# A Minibinder Against a Ruegeria Surface Antigen Domain: What Does Each Edit Do?

The target is a surface antigen domain-containing protein from Ruegeria.

Target sequence: MRLVVAFLLAVGLFGASAEAKPLSRIIAELGLEPEDFQLMGAASRQLIVDGKPVVGRESGWENATTDSQGTVRVDAVQGDCAVLHHVIRPKGAQDPRVIGTRLCKGADGAWTLTP

Starting binder sequence: QEEEEEEEEALLLLIFFIFEYRERRKKGEKGEKMKEQIIEFFEEELSKFPDSEDLKELFEAFLNQ

Folding the sequences together gives this model.
Amino acid sequence: MRLVVAFLLAVGLFGASAEAKPLSRIIAELGLEPEDFQLMGAASRQLIVDGKPVVGRESGWENATTDSQGTVRVDAVQGDCAVLHHVIRPKGAQDPRVIGTRLCKGADGAWTLTP
Amino acid sequence: QEEEEEEEEALLLLIFFIFEYRERRKKGEKGEKMKEQIIEFFEEELSKFPDSEDLKELFEAFLNQ
């Protein structure tokens, strides 16, 4: 009887434990970590030199903790926006992931990721 | 296989948008316009991937923050 009660309590405690936040879980399923997105953002902002993006300029990032890496390149400049091309290689990925982002100059002069 | 790749691209973009939104909020911005833009993007991607549990869960997490 004692073993049965202890087993049920352990199962209940395990099932009631704090669940990983959906954002962190989904990032991990992609083979990445939250820090990787900070590195990608920093690499993107490095493409803005003296307030100017230049088509063809490229930057890289690497995270030794996650063993992930990527590159980001300016594909186009459209007004106050730079259209960026990312190649992202999560740990152990056979194929890279490719996405496009937009980095735009705001009213305060800062260049930020823009939907 | 191609649909899975497109879903991953959508998830990656949405995660980028969420982190940018959080950073703007930390700096004291209200972010109402950006929040609306992100919601519109979520709704567009969910129309493409209506059975994606990851997109649904990410959307709910974003709305509840």
């Amino acid at each position: 009887m004692r073993l049965v009660v202890a087993f049920l309590l352990a199962v209940g405690l395990f099932g009631a434990s704090a669940e990983a936040k959906p954002l962190s879980r989904i990032i991990a399923e992609l083979g990445l970590e939250p820090e990787d997105f900070q590195l990608m953002g920093a690499a993107s902002r490095q493409l803005i030199v003296d307030g100017k993006p230049v088509v063809g300029r490229e930057s890289g990032w690497e995270n030794a903790t996650t063993d992930s890496q990527g590159t980001v390149r300016v594909d186009a400049v459209q007004g106050d926006c730079a259209v960026l091309h990312h190649v992202i290689r999560p740990k152990g990925a056979q194929d890279p992931r490719v996405i496009g982002t937009r980095l735009c100059k705001g009213a305060d002069g800062a260049w930020t990721l823009t939907p | 296989q191609e649909e899975e790749e497109e879903e991953e691209e959508a998830l990656l973009l949405l995660i980028f948008f969420i982190f940018e939104y959080r950073e703007r909020r930390k700096k004291g911005e209200k972010g109402e316009k950006m929040k609306e833009q992100i919601i519109e993007f979520f709704e567009e991607e969910l129309s493409k991937f209506p059975d994606s549990e990851d997109l649904k869960e990410l959307f709910e997490a974003f709305l509840n923050q």

No experimental measurements were used; the structures, contacts and binding effects described here are all computational predictions.

## Step 1: I15→M and E57→P

On the binder's first helix, I15 sits against L23, I27 and F37 of the target. On its third helix, E57 forms a salt bridge with the target's R25. What happens when I15 becomes the more flexible methionine and E57 becomes proline?

Prediction: the pair is computed to be strongly unfavorable, so the starting design remains the baseline. M15 keeps only F37, P57 has no steady contact with the target, and the whole binder shifts its pose. A likely reason is that proline fits poorly inside a helix, though the two edits were not separated.

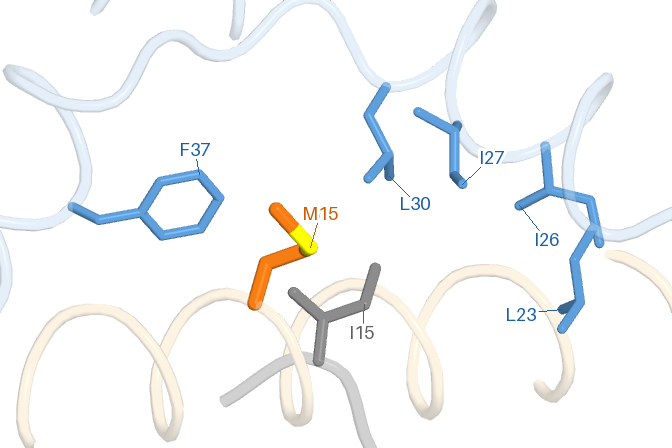
Close-up of I15→M near target residues L23, I26, I27, L30 and F37, with the old side chain in gray, the new one in orange and the target in blue. Here and below, any dashes link polar atoms that lie close in one sampled model; the text goes by what most predictions agree on, which may be fewer bonds.

## Step 2: I15→L, E20→Y and A61→G

Here I15 changes to its close relative leucine. E20, further along the first helix, lies against the target's L113 and becomes tyrosine. A61, on the third helix, touches P22 and shrinks to glycine. Does the added ring make up for the lost methyl group?

Prediction: together these edits are computed to be strongly unfavorable, and the baseline is unchanged. L15 reaches the same three residues as before. Y20 even gains, packing on T112 and L113 and hydrogen-bonding to the backbone of L113. G61 loses P22. Glycine tends to loosen a helix, which may contribute, but the contacts alone do not account for so large a drop.

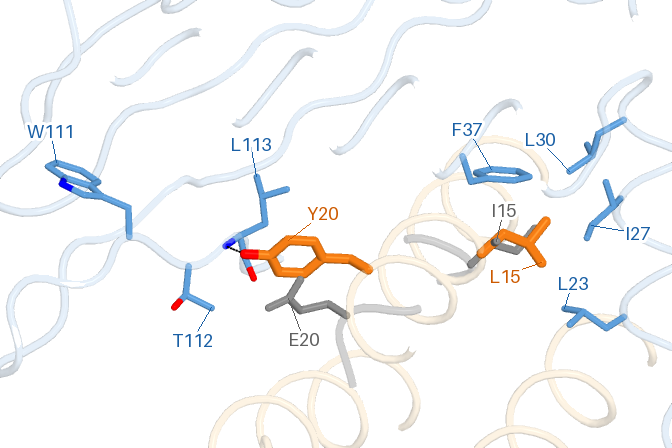
Close-up of I15→L and E20→Y near target residues L23, I27, L30, F37, W111, T112 and L113.

## Step 3: M34→L and L58→F

M34, on the second helix, rests on the target's P115. L58, on the third, nestles against L23 and I26. Both edits swap one greasy side chain for another. Is greasiness all that counts?

Prediction: the answer is computed to be strongly unfavorable, and neither edit is kept. Yet L34 still touches P115, and F58 still touches L23 and I26. The listed contacts do not explain the result. Phenylalanine's greater bulk at position 58 is one possible cause, no more than that.

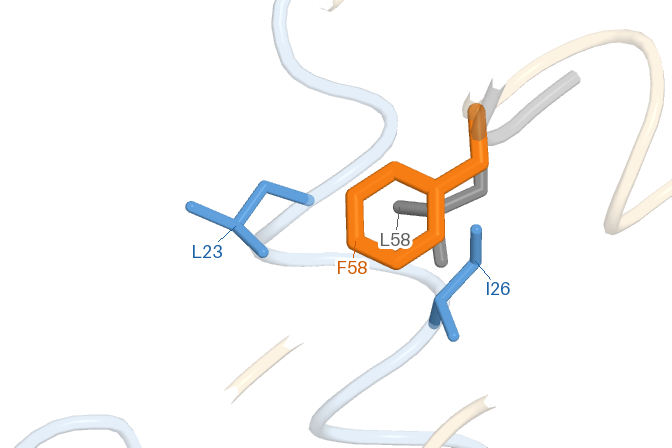
Close-up of L58→F near target residues L23 and I26.

## Step 4: E20→R and R24→Y

Two neighbors on the first helix change character. E20, which packs on L113, has its charge reversed. R24, which hydrogen-bonds to T112 and to the backbone of L113, becomes an uncharged aromatic. How does this edge of the target respond?

Prediction: unfavorable, by computation, so E20 and R24 both stay in the baseline. R20 still lies on L113 but now comes close to the target's R45, while Y24 finds no steady contact. Repulsion between the two arginines is a plausible part of the cost, alongside whatever is lost at position 24.

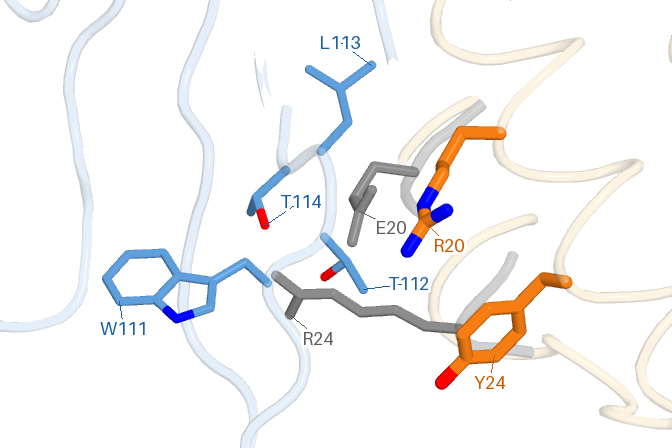
Close-up of E20→R and R24→Y near target residues W111, T112, L113 and T114.

## Step 5: F19→W and L58→I

F19, on the first helix, touches L23, I27, P34 and F37. L58 shares L23 with it and also covers I26. What if F19 grows to tryptophan while L58 takes on the branched shape of isoleucine?

Prediction: this combination is computed to be unfavorable, and the baseline stands. W19 holds P34 and F37 and adds Q38, but leaves L23 and I27. I58 keeps I26 alone. Both edited residues have therefore let go of L23, and that shared loss of greasy contact is a reasonable inference for the decline.

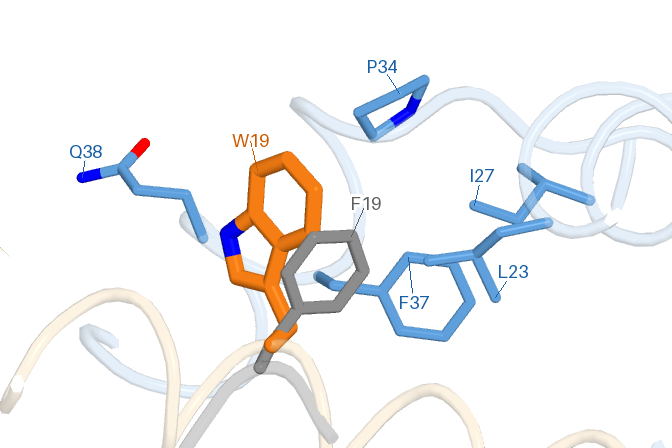
Close-up of F19→W near target residues L23, I27, P34, F37 and Q38.

## Step 6: E9→V, F16→V and I38→L

E9 lies along I99 of the target. F16 fills a greasy patch formed by F37, M40, I99 and L113. I38, on the second helix, makes only marginal contact with P115. Can the binder give up a large aromatic ring at position 16?

Prediction: the three edits are computed to be neutral, neither favorable nor unfavorable, and the baseline is not replaced. V9 still touches I99. V16 retains F37 and L113 but loses M40 and I99. L38 now packs properly on P115, while M34 and Q37 drop away from it. Gains and losses may simply offset one another.

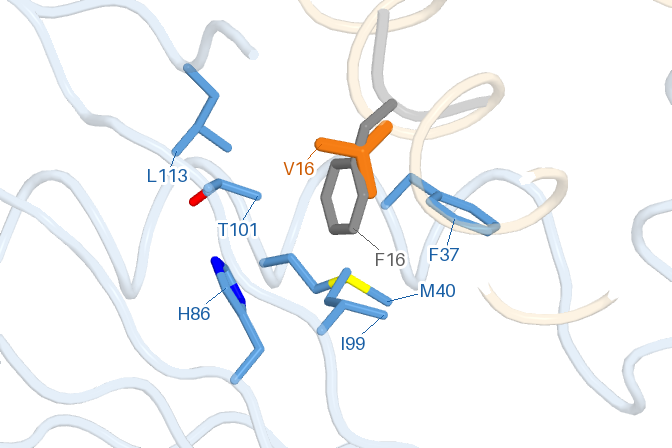
Close-up of F16→V near target residues F37, M40, H86, I99, T101 and L113.

## Step 7: L12→I, F19→M and R24→H

L12 is central to the first helix, touching L30, F37, R97 and I99. F19 contacts L23, I27, P34 and F37, and R24 hydrogen-bonds at T112 and L113. How much does the target notice when all three change at once?

Prediction: very little, since the set is computed to be neutral; the baseline keeps its original residues. I12 trades I99 for L32, M19 holds P34 and F37, and H24 packs on T112 without the hydrogen bonds. A modest inference is that positions 12 and 19 stay greasy enough to preserve much of the contact.

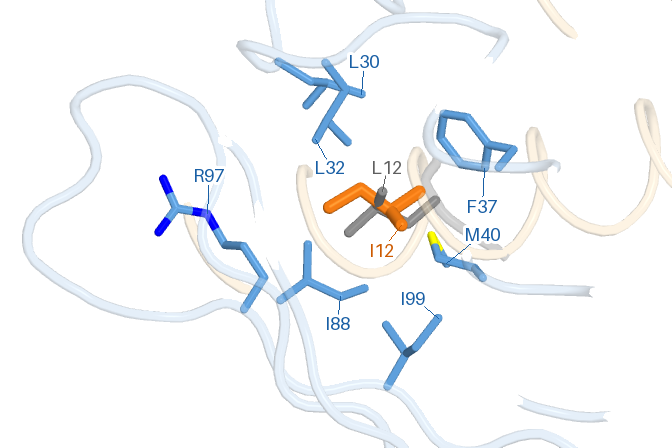
Close-up of L12→I near target residues L30, L32, F37, M40, I88, R97 and I99.

## Step 8: L13→M, D54→W and E57→V

L13 packs on I99. On the third helix, D54 and E57 both form salt bridges with the target's R25; D54 also touches I26, though it sits uncomfortably near the like-charged E29. Could greasy side chains do the acids' work?

Prediction: computed to be unfavorable, so the acids and L13 remain. M13 still meets I99, W54 covers R25, I26 and E29, and V57 rests on P22. What disappears is every charge pair with R25, and that is the likeliest cost.

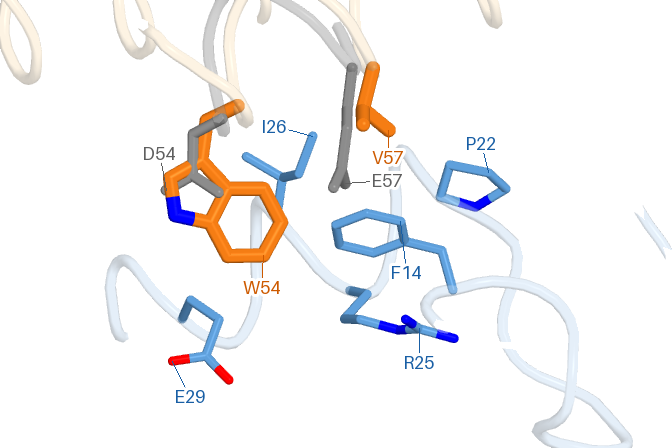
Close-up of D54→W and E57→V near target residues F14, P22, R25, I26 and E29.

## Step 9: I15→L and R24→Q

Leucine returns at position 15, in place of the isoleucine that touches L23, I27 and F37. This time its partner is R24→Q, which replaces a long charged side chain, hydrogen-bonded to T112 and to the backbone of L113, with a shorter neutral one. Does glutamine's polarity suffice?

Prediction: the pair is computed to be unfavorable, and the baseline carries on as before. L15 again reproduces isoleucine's contacts. Q24 only grazes T112, and its predecessor's hydrogen bonds are gone. The likely weakness is that nothing firm replaces arginine's hold on T112.

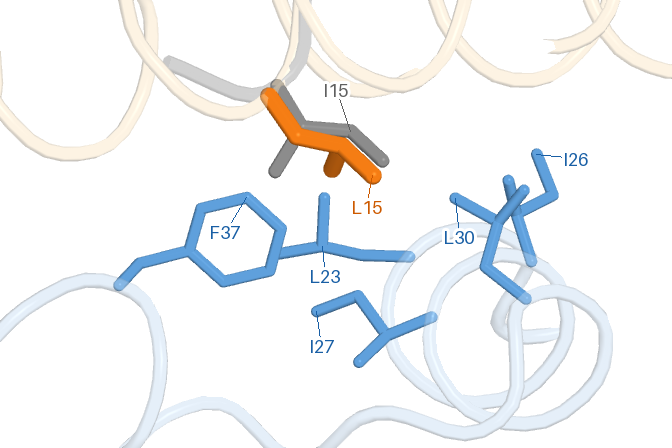
Close-up of I15→L near target residues L23, I26, I27, L30 and F37.

## Step 10: L13→I, D54→K and E57→N

L13 lies on I99, and D54 and E57 pair with R25. D54 also packs on I26 near E29. If the charge at 54 is reversed, can the binder exchange one salt bridge for another?

Prediction: it does make the exchange, yet the set is computed to be unfavorable and is dropped. I13 stays on I99. K54 packs on I26 and forms a salt bridge with E29, whereas N57 scarcely reaches P22. R25 is left without either acidic partner, which may outweigh the new pair.

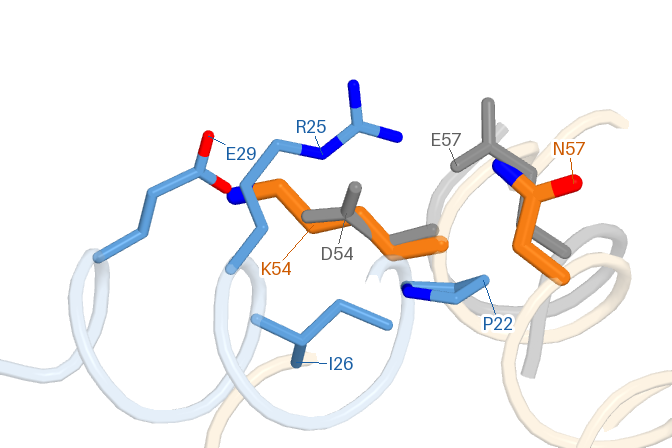
Close-up of D54→K and E57→N near target residues P22, R25, I26 and E29.

## Step 11: E8→M, L13→F and E20→D

E8, near the start of the first helix, packs on L30 and forms a salt bridge with the target's R97. L13 touches I99, and E20 touches L113. What follows from a neutral residue at 8, a ring at 13 and a shorter acid at 20?

Prediction: the trio is computed to be strongly unfavorable, leaving the baseline as it was. M8 packs on L30 and R97 but has no charge to offer. D20 packs on L113 and hydrogen-bonds to its backbone. F13 leaves I99 for T101 and P115, perhaps because the ring is too bulky for leucine's place.

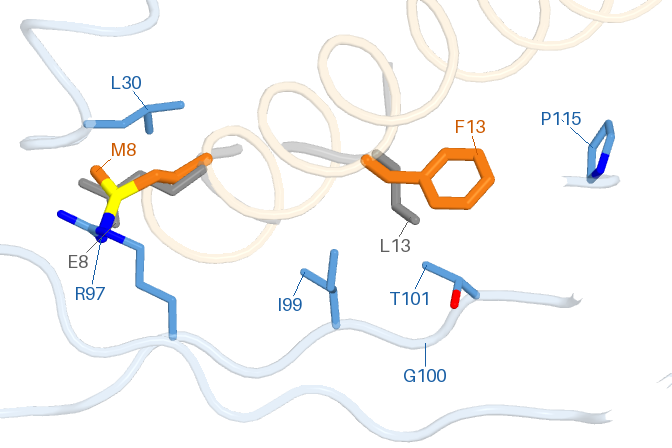
Close-up of L13→F and E8→M near target residues L30, R97, I99, G100, T101 and P115.

## Step 12: L12→F and L13→R

Two adjacent leucines change together. L12 touches L30, F37, R97 and I99; L13 touches I99. One becomes larger and aromatic, the other long and charged. Do more contacts mean a better design?

Prediction: not here, as the pair is computed to be unfavorable and both leucines are retained. F12 keeps all its old partners and adds L32 and I88. R13 makes only glancing contact with I99, G100 and P115. A charged side chain is a poor match for greasy I99, which may be where the cost lies.

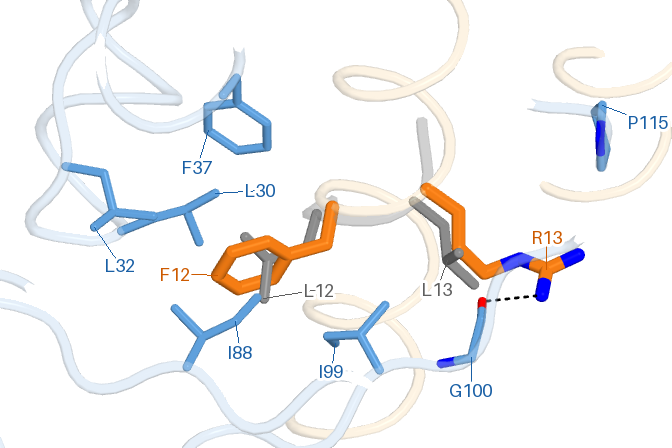
Close-up of L12→F and L13→R near target residues L30, L32, F37, I88, I99, G100 and P115.

## Step 13: L12→A, E20→S and L58→W

L12 again faces L30, F37, R97 and I99, and this time shrinks to alanine. E20, on L113, becomes the small polar serine. L58, against L23 and I26, becomes the much larger tryptophan. Can the interface absorb changes of size in both directions?

Prediction: computed to be strongly unfavorable, with the baseline untouched. The modelled complex is too uncertain for any new contacts to be read from it. Alanine gives up most of leucine's greasy surface, which plausibly contributes, but the three edits cannot be told apart.

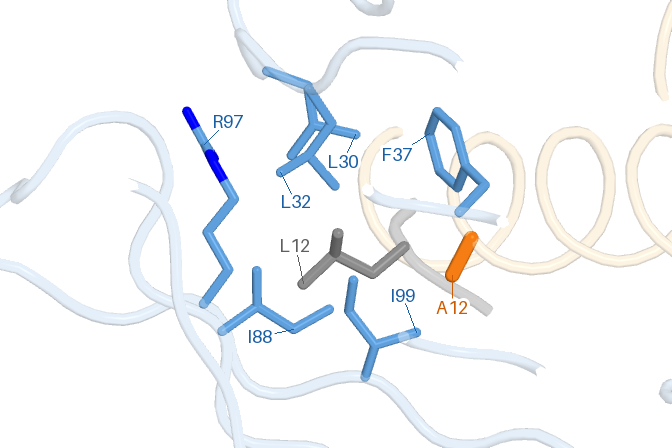
Close-up of L12→A near target residues L30, L32, F37, I88, R97 and I99.

## Step 14: E9→V, L13→Q and Q37→L

E9 and L13 both lie against I99, and Q37, on the second helix, rests on P115. Two of these edits add greasiness; the one at 13 removes it. Which way does the balance tip?

Prediction: the balance is computed to be unfavorable, and no edit is carried forward. V9 and L37 keep their old contacts. Q13 still packs on I99 and adds a hydrogen bond to the backbone of G100. Even so, a polar side chain beside I99 may cost more than that bond returns.

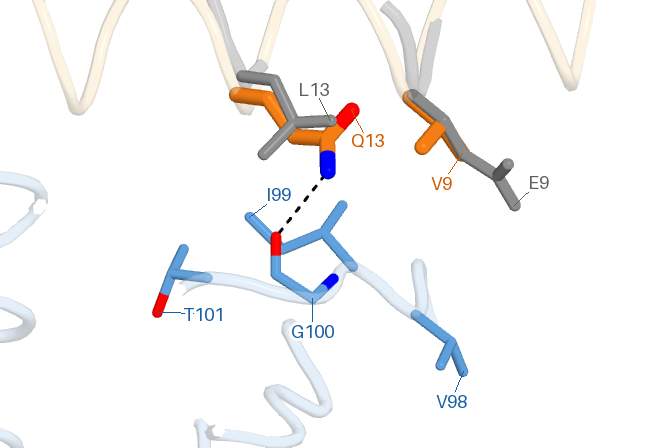
Close-up of L13→Q and E9→V near target residues V98, I99, G100 and T101.

## Step 15: L12→V, L13→Y and E20→D

L12, on L30, F37, R97 and I99, loses a little length. L13, on I99, gains a polar-tipped ring. E20, on L113, becomes the shorter aspartate. Is this a gentler set of changes?

Prediction: far from gentle, it is computed to be strongly unfavorable, and the baseline survives. V12 keeps L30 and F37 only, Y13 moves to T101, and D20 stays on L113. The unedited F16 also leaves F37 and I99. Loss of greasy contact around I99 is the probable theme.

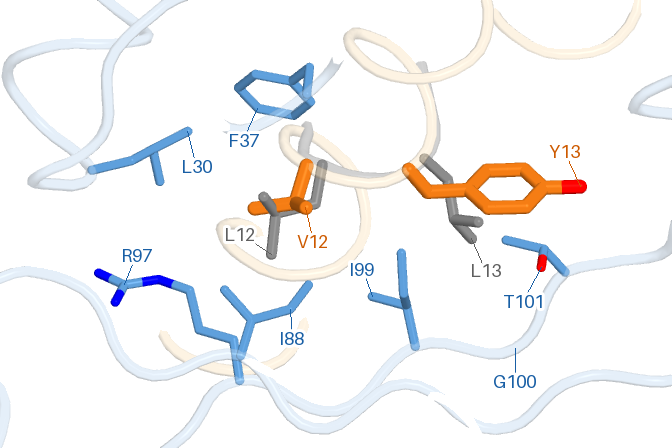
Close-up of L12→V and L13→Y near target residues L30, F37, I88, R97, I99, G100 and T101.

## Step 16: F17→Y, E23→R and R24→L

F17, on the first helix, packs on L113 and P115. E23 has no steady contact with the target. R24 hydrogen-bonds to T112 and to the backbone of L113. What if 17 gains a hydroxyl, 23 reverses its charge and 24 turns greasy?

Prediction: the trio is computed to be favorable, so Y17, R23 and L24 all enter the baseline. Y17 keeps both contacts, and L24 packs on T112. R23 lies along R45 despite their like charges. E20 now forms a salt bridge with R45, which may help, but the same bridge appears in unfavorable steps and cannot be the whole explanation.

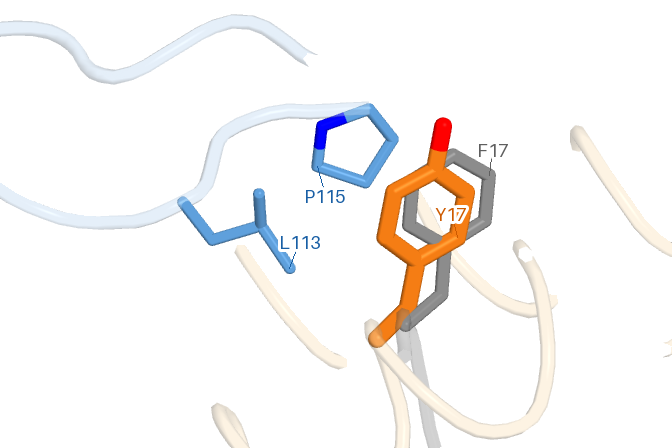
Close-up of F17→Y near target residues L113 and P115.

## Step 17: E8→M, R23→A and E57→D

In the new baseline, E8 packs on L30 and R97 and pairs with R97's charge. R23 lies along R45, close to its like charge. E57 touches P22 and bridges to R25. Does removing the R23 side chain relieve a strain or remove a support?

Prediction: the combination is computed to be unfavorable, and E8, R23 and E57 stay. M8 still packs on L30 and R97, A23 touches nothing steadily, and D57 preserves both of glutamate's contacts. The lost charge pair between E8 and R97 is a likely contributor; the part played by R23 remains unresolved.

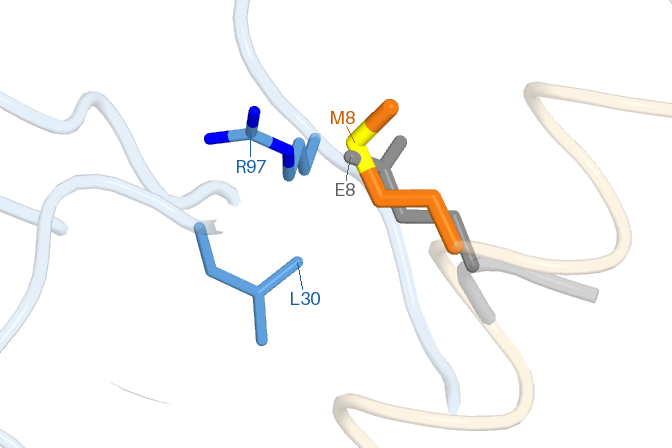
Close-up of E8→M near target residues L30 and R97.

## Step 18: E9→K and F16→L

E9 lies on I99. F16 now spreads across F37, M40, H86, I99, T101 and L113. One edit reverses a charge; the other replaces a broad ring with a smaller greasy side chain. Does the binder miss the ring?

Prediction: apparently not, because the pair is computed to be favorable, and K9 and L16 join the baseline. K9 still packs on I99. L16 holds F37, M40 and L113, while Y17 extends to T101 and T114 and F41 reaches P115. Perhaps a smaller side chain at 16 leaves room for its neighbors, though K9's share is unknown.

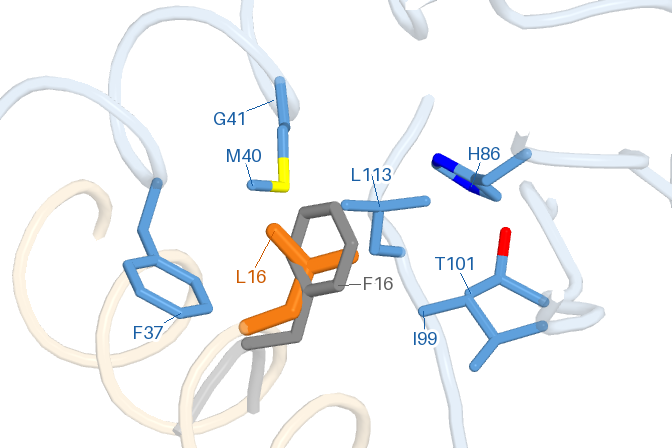
Close-up of F16→L near target residues F37, M40, G41, H86, I99, T101 and L113.

This last baseline is the overall best by prediction, carrying K9, L16, Y17, R23 and L24.

Final binder sequence: QEEEEEEEKALLLLILYIFEYRRLRKKGEKGEKMKEQIIEFFEEELSKFPDSEDLKELFEAFLNQ

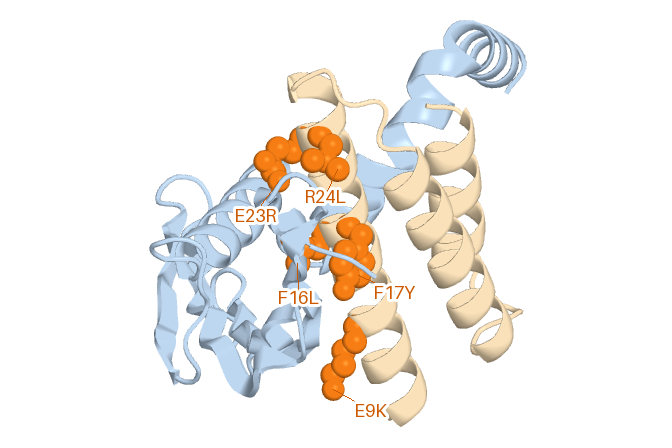
The whole final complex, with the target in pale blue, the binder in pale orange and the side chains that differ from the start as orange spheres.

## What this target wants from a binder

The predictions favor a greasy first helix. Leucine at 12 and 13 serves the surface around L30, F37 and I99. At 12, isoleucine appears in a neutral set, while sets with valine, alanine or phenylalanine fare worse. At 13, every replacement belongs to an unfavorable set, whether polar, charged, aromatic or merely reshaped. Isoleucine at 15 and leucine at 58 are also best left alone on this evidence. Position 16 needs greasiness but not a ring, and 19 accepts methionine in a neutral set.

Charge matters at the edges. The predictions favor acids at 54 and 57 facing R25, and glutamate at 8 facing R97. Glutamate at 20 outlasts every substitute, and arginine there comes close to R45. At 24, the neutral and favorable sets keep a side chain packed on T112; tyrosine and glutamine, which do not, appear in unfavorable ones.

What should be avoided? Chiefly proline at 57, polar or bulky residues at 13, and the loss of R25's acidic partners. Most edits came in groups, so these are leanings rather than isolated effects, and contact lists alone do not always foretell the outcome.